Side-chain replacements in an antibody Fv directed at a HicA toxin

The target is a bacterial addiction module toxin of the HicA family.

Target sequence: MPKIVAISASKLRKIFEKAGFKCARIEGDHYVYTKPGITRPVVIPNWAEVPVFIIKNNLRTANISREEYFEILKEI

Starting Fv, numbered sequentially along each chain: VH: QVQLQQSGPRLVRPSQTLSLTCAISGDSITKAIYFWNWIRQSPSRGLEWLGYTHYLGRWTNDYAVSVKSRITVNPDTSRNQFTLQLNSVTPEDTALYYCARESNPYYFDYWGQGTLVTVSS VL: QSALTQPASVSGSPGQSITISCTGTSSDDVDMDFASWYQQHPDKAPKVLLYYVNQRASGVSSRFSGSKSGNTASLTISGLQAEDQADYHCSSSITPNHLVFGGGTKLTVL

This is the structural model for those sequences.
């Protein structure tokens, strides 16, 4: 399986939107995403390059496997 | 500068409700990127996460399985504070209680000063 | 028992480097990619040192570093100083997005 690498906030937002998340709030320079059945929101900083540790945390929070992530990434 | 100031009784009798307050200065309890937590520490169990409250248009909570049936964390937006209620306490609930701000990813960057609560007859 | 195992104590001399381990159980529920470390001096609240394995919190000396291998996270303190004598706690995320702490490690500086 390929390694998760840093990507733009714009691209990361599209991944979570494709996974069924909706933007509930923009708080300063952060996008706050939610989905029914997921306890914690996903928080995406509006950066040109979102670090891998933030992406991994967001995937864990969203209950998205690495496999699902790369499947979605192919569609974007 | 963010500070968390705790208050509440230090002695609680068995079967009663333990109630503690954490007042926040230098930050807002309604910021969606932060989670407001209670953590306790005892010699037998070390540090133990208890639960949080979080605001995003409404308040949501989650609690550790070990206390879920007895715990409530209540925010108070007007006073910029949150409270811990732990019902039906036993001497095993004797501990040093902390409130803490949780940042993403899963770490506690600001802590209250701690309140030692003794549960005893 | 905690889902994270730390040694009860470690010791070192000033100027040495020491490492404290934190091992998750074989459970799929504990993800050591989210390991964090706290320093606690006597009668004080814990203070965060590291999060997400190796990210230093603001104001934390570069003498503190973190790493992970398999299901074990490690805190390394280089150039050991007397004021490093304290309790050290690790924590991590446990499914479903709850938190757990290790039992703590007492560091003695001899």
């Amino acid at each position: 399986m390929p390694k998760i690498v840093a990507i733009s906030a714009s691209k990361l937002r599209k991944i979570f939107e494709k996974a069924g998340f909706k933007c509930a709030r923009i708080e300063g320079d952060h996008y706050v995403y939610t989905k029914p059945g997921i306890t914690r929101p996903v928080v995406i900083p509006n950066w040109a390059e979102v670090p891998v540790f933030i992406i991994k945390n967001n995937l864990r929070t969203a209950n998205i496997s690495r496999e699902e992530y790369f499947e979605i990434l192919k569609e974007i | 500068q963010v500070q968390l100031q705790q208050s509440g009784p230090r002695l609680v009798r068995p079967s009663q409700t333990l109630s503690l307050t954490c007042a926040i200065s230098g930050d807002s309890i309604t910021k969606a990127i932060y989670f407001w937590n209670w953590i306790r520490q005892s010699p037998s169990r070390g540090l133990e996460w208890l639960g949080y409250t979080h605001y995003l248009g409404r308040w949501t909570n989650d609690y550790a399985v070990s206390v879920k049936s007895r715990i409530t964390v209540n925010p108070d937006t007007s006073r910029n504070q949150f409270t811990l209620q732990l019902n039906s306490v036993t001497p095993e609930d004797t501990a040093l209680y902390y409130c803490a701000r949780e940042s993403n990813p899963y770490y506690f960057d600001y802590w209250g000063q701690g309140t030692l609560v003794t549960v005893s007859s | 028992q905690s889902a994270l195992t730390q040694p009860a104590s470690v010791s070192g001399s000033p100027g040495q480097s020491i490492t404290i381990s934190c091992t998750g159980t074989s459970s799929d529920d504990v993800d050591m990619d989210f390991a964090s470390w706290y320093q606690q001096h006597p009668d004080k609240a814990p203070k965060v040192l590291l999060y997400y394995v190796n990210q230093r919190a603001s104001g934390v000396s570069s003498r503190f570093s973190g790493s992970k291998s398999g299901n074990t996270a490690s805190l390394t303190i280089s150039g050991l100083q007397a004021e490093d004598q304290a309790d050290y706690h690790c924590s991590s995320s446990i499914t479903p997005n709850h938190l757990v702490f290790g039992g703590g490690t007492k560091l003695t500086v001899l």

All structures and binding outcomes described here are computed predictions, and none has been measured in an experiment.

The first mutant carries light-chain Asp33Trp, replacing an aspartate in CDR-L1 that only grazes target Lys56. Predicted binding is reduced, and the starting Fv remains the parent sequence. The tryptophan finds no lasting partner, and hydrogen bonds disappear between heavy-chain Ile33 and target Glu27 and between heavy-chain Asn104 and target Asn57. A large ring at this margin may shift the whole binding pose.

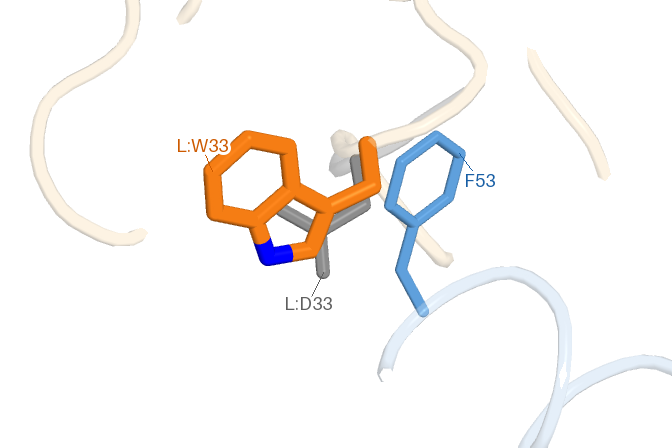
Light-chain Asp33Trp near target Phe53, with the old binder laid onto the new pose, the old side chain in gray, the new one in orange and the target residue in blue. Each close-up shows one of several predicted models, with close polar atoms joined by dashes; only those that persist from model to model count as bonds in the text.

Heavy-chain Leu56Val shortens a CDR-H2 side chain that rests against target Ala24, Arg25, Val32 and Pro41. Predicted binding is essentially unchanged, and leucine stays. Valine touches target Thr34 instead, while neighbouring heavy-chain Tyr55 settles against target Arg25, which may compensate for the packing given up.

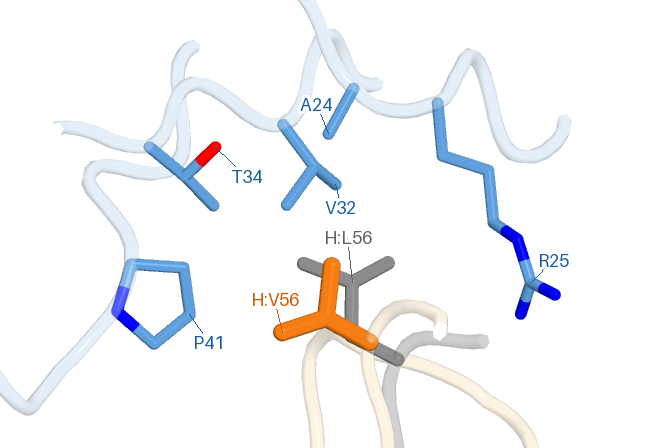
Heavy-chain Leu56Val with target Ala24, Arg25, Val32, Thr34 and Pro41.

In CDR-H1, heavy-chain Ala32His replaces a small residue that lies against target Arg25 and shares a backbone hydrogen bond with Glu27. The replacement is expected to reduce affinity and is set aside. Histidine touches target Glu27, His30 and Val32 and hydrogen-bonds to His30, and light-chain Asn97 engages target Arg40. However, heavy-chain residues 32 and 33 both lose their backbone bonds to target Glu27. The larger side chain probably holds the loop away from the target strand.

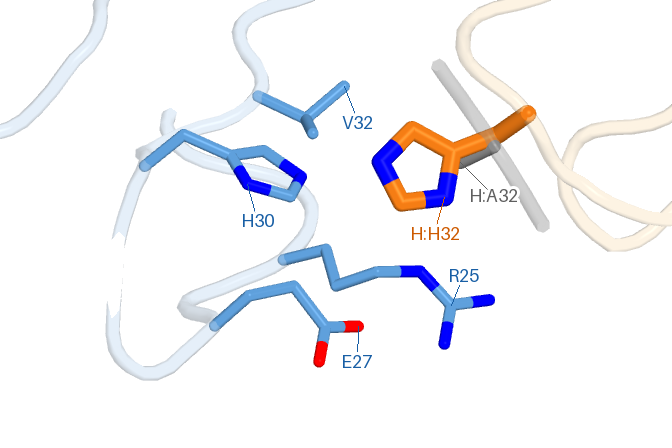
Heavy-chain Ala32His with target Arg25, Glu27, His30 and Val32.

Heavy-chain Asn104Tyr alters a CDR-H3 residue that hydrogen-bonds to Asn57 in the target helix. Predicted binding is improved, and this mutant becomes the parent sequence. Tyrosine lies against Val43 on a target strand and hydrogen-bonds to Asn58 in the helix. Covering the nonpolar valine with a ring is a plausible source of the gain, although this mutant alone cannot separate packing from hydrogen bonding.

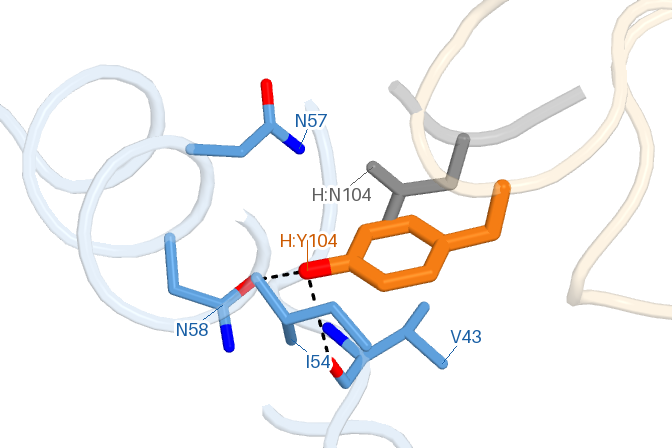
Heavy-chain Asn104Tyr with target Val43, Ile54, Asn57 and Asn58.

Heavy-chain Leu56Tyr exchanges the leucine, which in this parent touches target Ala24, Arg25 and Val32, for an aromatic residue. The change is predicted to be damaging and is not kept. Tyrosine retains those partners and adds target Thr34 and Pro41, but the backbone hydrogen bonds from heavy-chain Thr30 to target Arg25 and from heavy-chain Ile33 to target Glu27 are lost. The ring appears to make room for itself at the expense of the adjacent CDR-H1 loop.

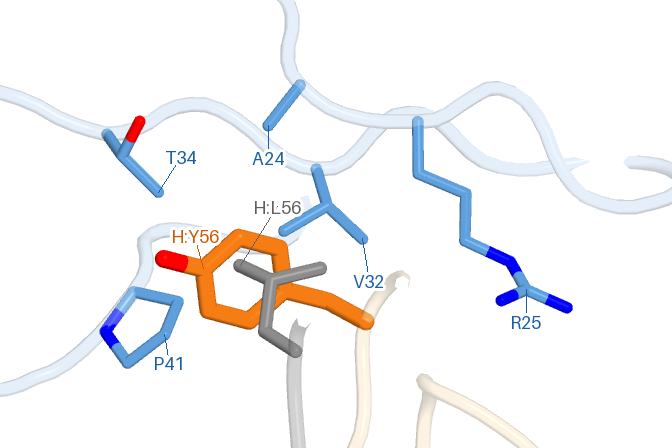
Heavy-chain Leu56Tyr with target Ala24, Arg25, Val32, Thr34 and Pro41.

Light-chain Phe34Gln replaces a CDR-L1 ring that leans on target Asn57 and Arg60. It is expected to enhance affinity and joins the parent sequence. Glutamine remains against target Arg60 and forms a hydrogen bond to Asn57. This part of the helix is polar, so an amide that can donate and accept hydrogen bonds probably suits it better than a phenyl ring.

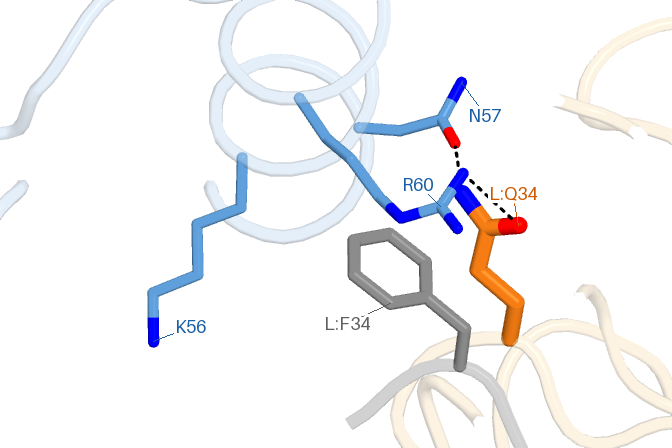
Light-chain Phe34Gln with target Lys56, Asn57 and Arg60.

Heavy-chain Leu56Phe places a phenyl ring where leucine now contacts target Ala24, Arg25, Val32 and Pro41. Predicted binding is greatly reduced, and leucine is retained. Phenylalanine trades target Pro41 for Thr34, and the backbone bond between heavy-chain Thr30 and target Arg25 is again lost. Since valine is tolerated and both aromatic residues are damaging, the limit here seems to be one of size and shape.

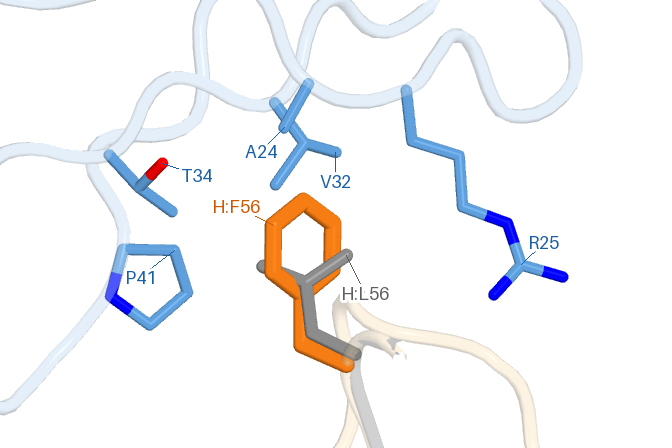
Heavy-chain Leu56Phe with target Ala24, Arg25, Val32, Thr34 and Pro41.

Light-chain Thr95Ser removes a methyl group from a CDR-L3 residue in marginal contact with target Arg60. The replacement is predicted to be tolerated, with no gain, and the parent sequence stands. Serine touches the arginine just as lightly, suggesting that the methyl group contributes little.

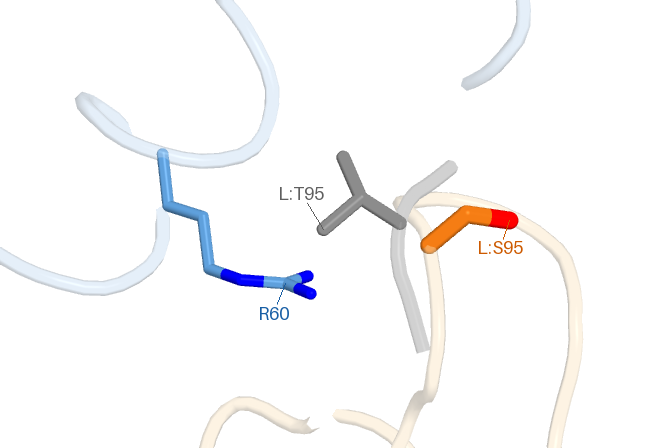
Light-chain Thr95Ser with target Arg60.

Heavy-chain Ala32Lys changes the alanine that sits against target Arg25 and Val32 and shares a backbone bond with Glu27. This mutant is expected to reduce affinity sharply and is dropped. Lysine brings its positive charge close to that of target Arg25. Heavy-chain residues 30, 32 and 33 lose their backbone bonds to the target, and heavy-chain Leu56 leaves target Pro41. Charge repulsion probably compounds the crowding inferred for histidine.

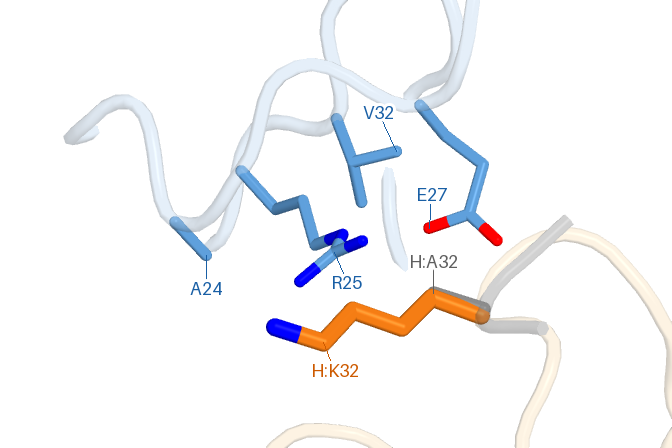
Heavy-chain Ala32Lys with target Ala24, Arg25, Glu27 and Val32.

In CDR-L3, light-chain Ser93Tyr replaces a serine that hydrogen-bonds to target Arg60. Predicted binding is about the same, so serine is kept. The tyrosine only brushes target Arg40 and Arg60, while heavy-chain Tyr55 comes to rest on target Arg25. Either the serine's bond is worth little or the new contacts offset its loss.

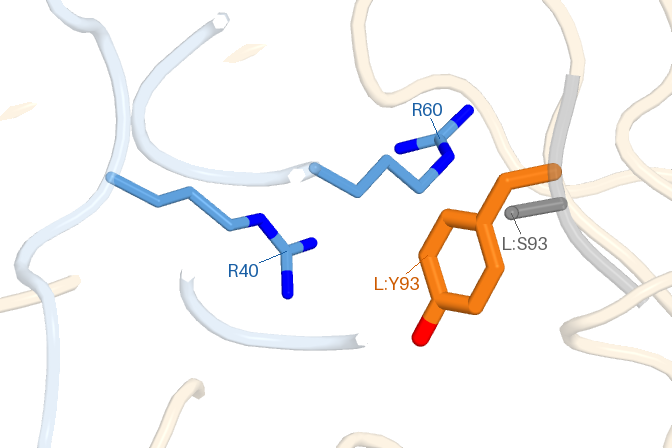
Light-chain Ser93Tyr with target Arg40 and Arg60.

Heavy-chain Pro105Leu changes a CDR-H3 proline that contacts target Phe53 and Asn57. The replacement is predicted to be advantageous and is carried into the parent sequence. Leucine lies against target Ile54 and Asn57. Heavy-chain Tyr104 exchanges its bond to target Asn58 for a backbone hydrogen bond with Asn57, and heavy-chain Ile33 gains contact with target His30. The benefit may come from nonpolar packing on the target isoleucine, from freeing the backbone of proline's ring, or from both.

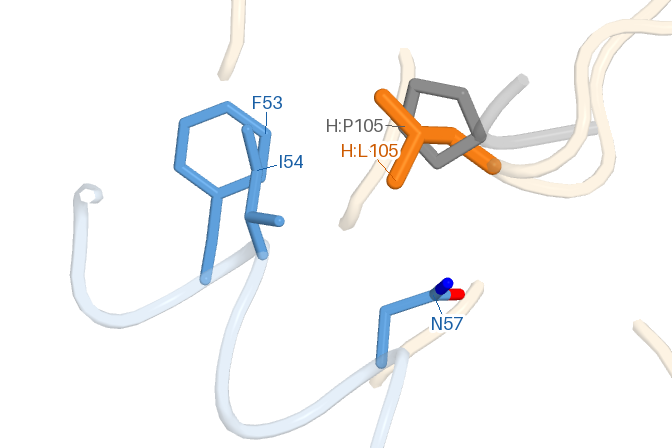
Heavy-chain Pro105Leu with target Phe53, Ile54 and Asn57.

Light-chain Asp31Pro replaces a CDR-L1 aspartate that lies against target Arg60 and forms a salt bridge with it. Predicted binding is effectively unchanged, and the aspartate remains. Proline still touches the arginine, and light-chain Asn97 gains a backbone hydrogen bond with target Arg40. The salt bridge may be worth little overall, as is common when charged groups must shed water to pair.

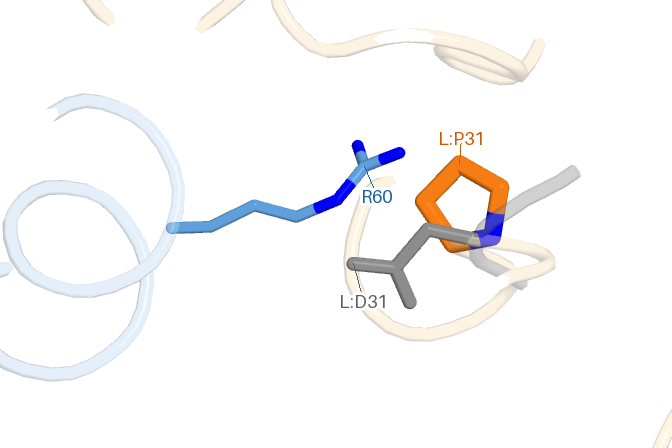
Light-chain Asp31Pro with target Arg60.

Light-chain Tyr52Asn puts an amide in place of a CDR-L2 ring that rests on target Phe53 and Asn57. The change is predicted to be tolerated but is not adopted. Asparagine keeps contact with target Phe53 and hydrogen-bonds to Asn57. Heavy-chain Tyr104 now touches and hydrogen-bonds to target His30, while the backbone bonds from heavy-chain Ile33 to target Glu27 and from heavy-chain Tyr104 to target Asn57 disappear. The gains and losses seem to cancel, so losing a CDR-H1 backbone bond does not always bring a net penalty.

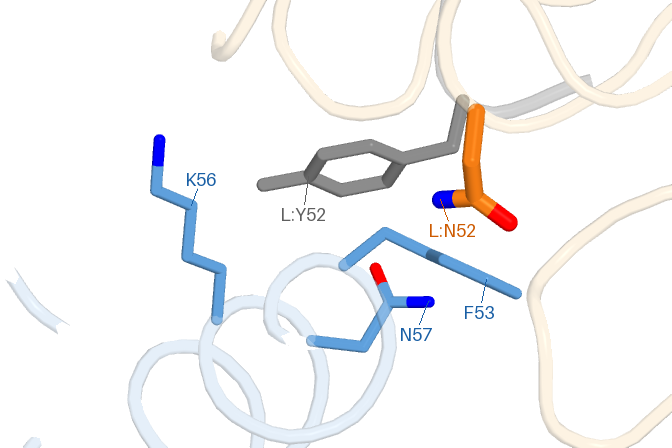
Light-chain Tyr52Asn with target Phe53, Lys56 and Asn57.

Heavy-chain Phe35Tyr adds a hydroxyl to a CDR-H1 ring lying against Arg40 and Pro41 in a target loop. No appreciable change in affinity is expected, and phenylalanine stays. Tyrosine holds on to target Arg40 but not Pro41, and its hydroxyl finds no hydrogen-bond partner on the target, which may be why it adds nothing.

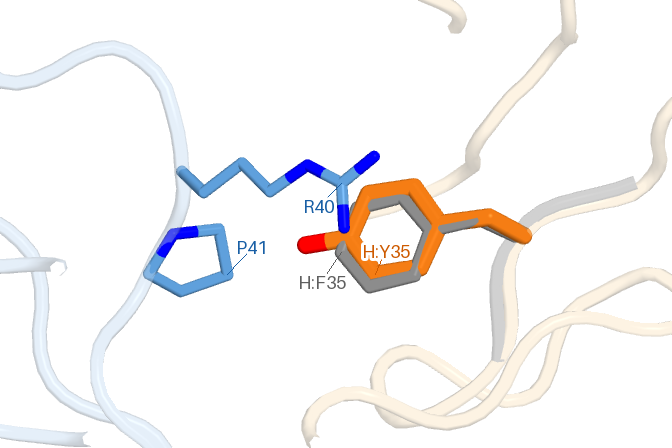
Heavy-chain Phe35Tyr with target Arg40 and Pro41.

Heavy-chain Thr30His alters a CDR-H1 residue joined to target Arg25 by a backbone hydrogen bond. Predicted binding is unchanged, as is the parent sequence. The histidine preserves the same bond, which apparently depends little on the side chain at this position.

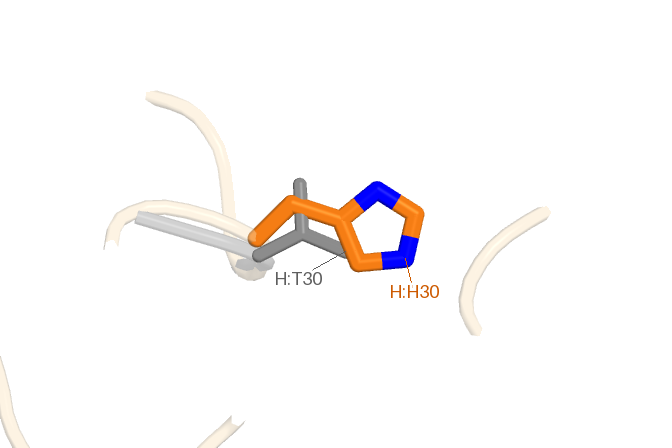
Heavy-chain Thr30His, with no target residue close enough to be drawn.

Light-chain Asp31Gln substitutes a neutral amide for the aspartate paired with target Arg60. This mutant is predicted to bind about as well as the parent sequence and is not taken forward. Glutamine rests against the arginine without a salt bridge. Together with the proline mutant, this suggests that the negative charge is dispensable.

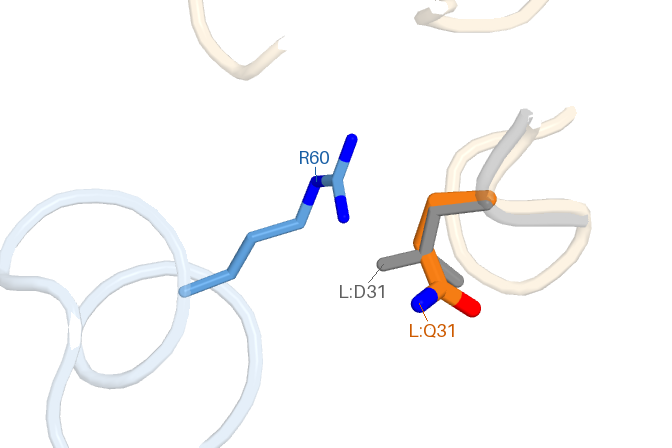
Light-chain Asp31Gln with target Arg60.

Heavy-chain Tyr104Phe removes the hydroxyl from the residue that covers target Val43 and shares a backbone bond with Asn57. The replacement is predicted to be tolerated, without advantage, and tyrosine is retained. Phenylalanine preserves both interactions, so in this parent the ring, rather than the hydroxyl, appears to be what matters.

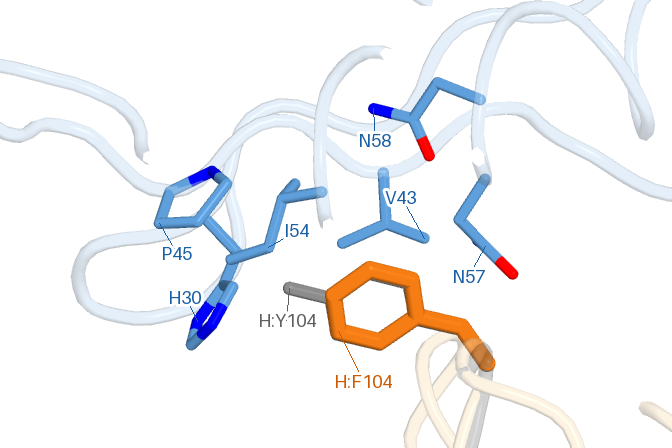
Heavy-chain Tyr104Phe with target His30, Val43, Pro45, Ile54, Asn57 and Asn58.

The best design of the series combines heavy-chain Asn104Tyr and Pro105Leu with light-chain Phe34Gln. Its predicted binding is greatly improved over that of the starting Fv, and its interface is modelled with confidence.

Final Fv: VH: QVQLQQSGPRLVRPSQTLSLTCAISGDSITKAIYFWNWIRQSPSRGLEWLGYTHYLGRWTNDYAVSVKSRITVNPDTSRNQFTLQLNSVTPEDTALYYCARESYLYYFDYWGQGTLVTVSS VL: QSALTQPASVSGSPGQSITISCTGTSSDDVDMDQASWYQQHPDKAPKVLLYYVNQRASGVSSRFSGSKSGNTASLTISGLQAEDQADYHCSSSITPNHLVFGGGTKLTVL

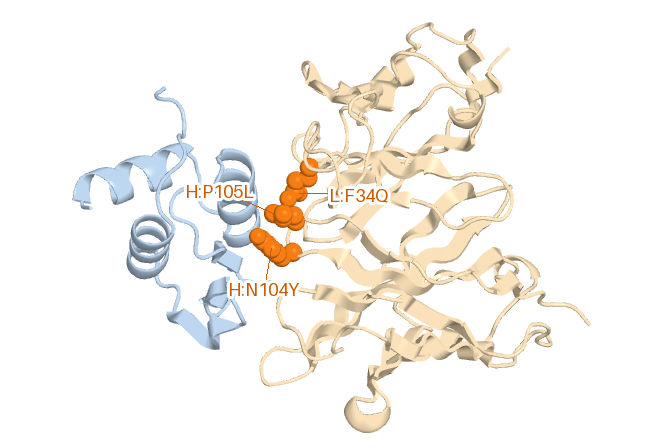
The whole final complex, with the target in pale blue, the binder in pale orange and the side chains that differ from the start as orange spheres.

Against this target, the predictions favour a CDR-H3 that covers the nonpolar surface between strand and helix, with an aromatic ring at heavy-chain 104 on target Val43 and leucine at heavy-chain 105 on target Ile54. On the polar part of the helix they favour glutamine at light-chain 34, which in the final model hydrogen-bonds to target Asn57 and Arg60. Target Arg40 is held by a salt bridge from heavy-chain Glu102 and by the rings of heavy-chain Phe35, Tyr52 and Tyr106, although of these only position 35 is varied here.

Along the target strand bearing Arg25 and Glu27, the predictions favour a close approach by CDR-H1 that preserves its backbone hydrogen bonds. That means alanine at heavy-chain 32, avoiding bulk and especially positive charge, and an aliphatic leucine or valine at heavy-chain 56, avoiding aromatic rings. Tryptophan at light-chain 33 is also disfavoured. Light-chain positions 31, 52, 93 and 95 and heavy-chain position 30 accept the replacements tried with little predicted effect, and so appear to offer the most freedom.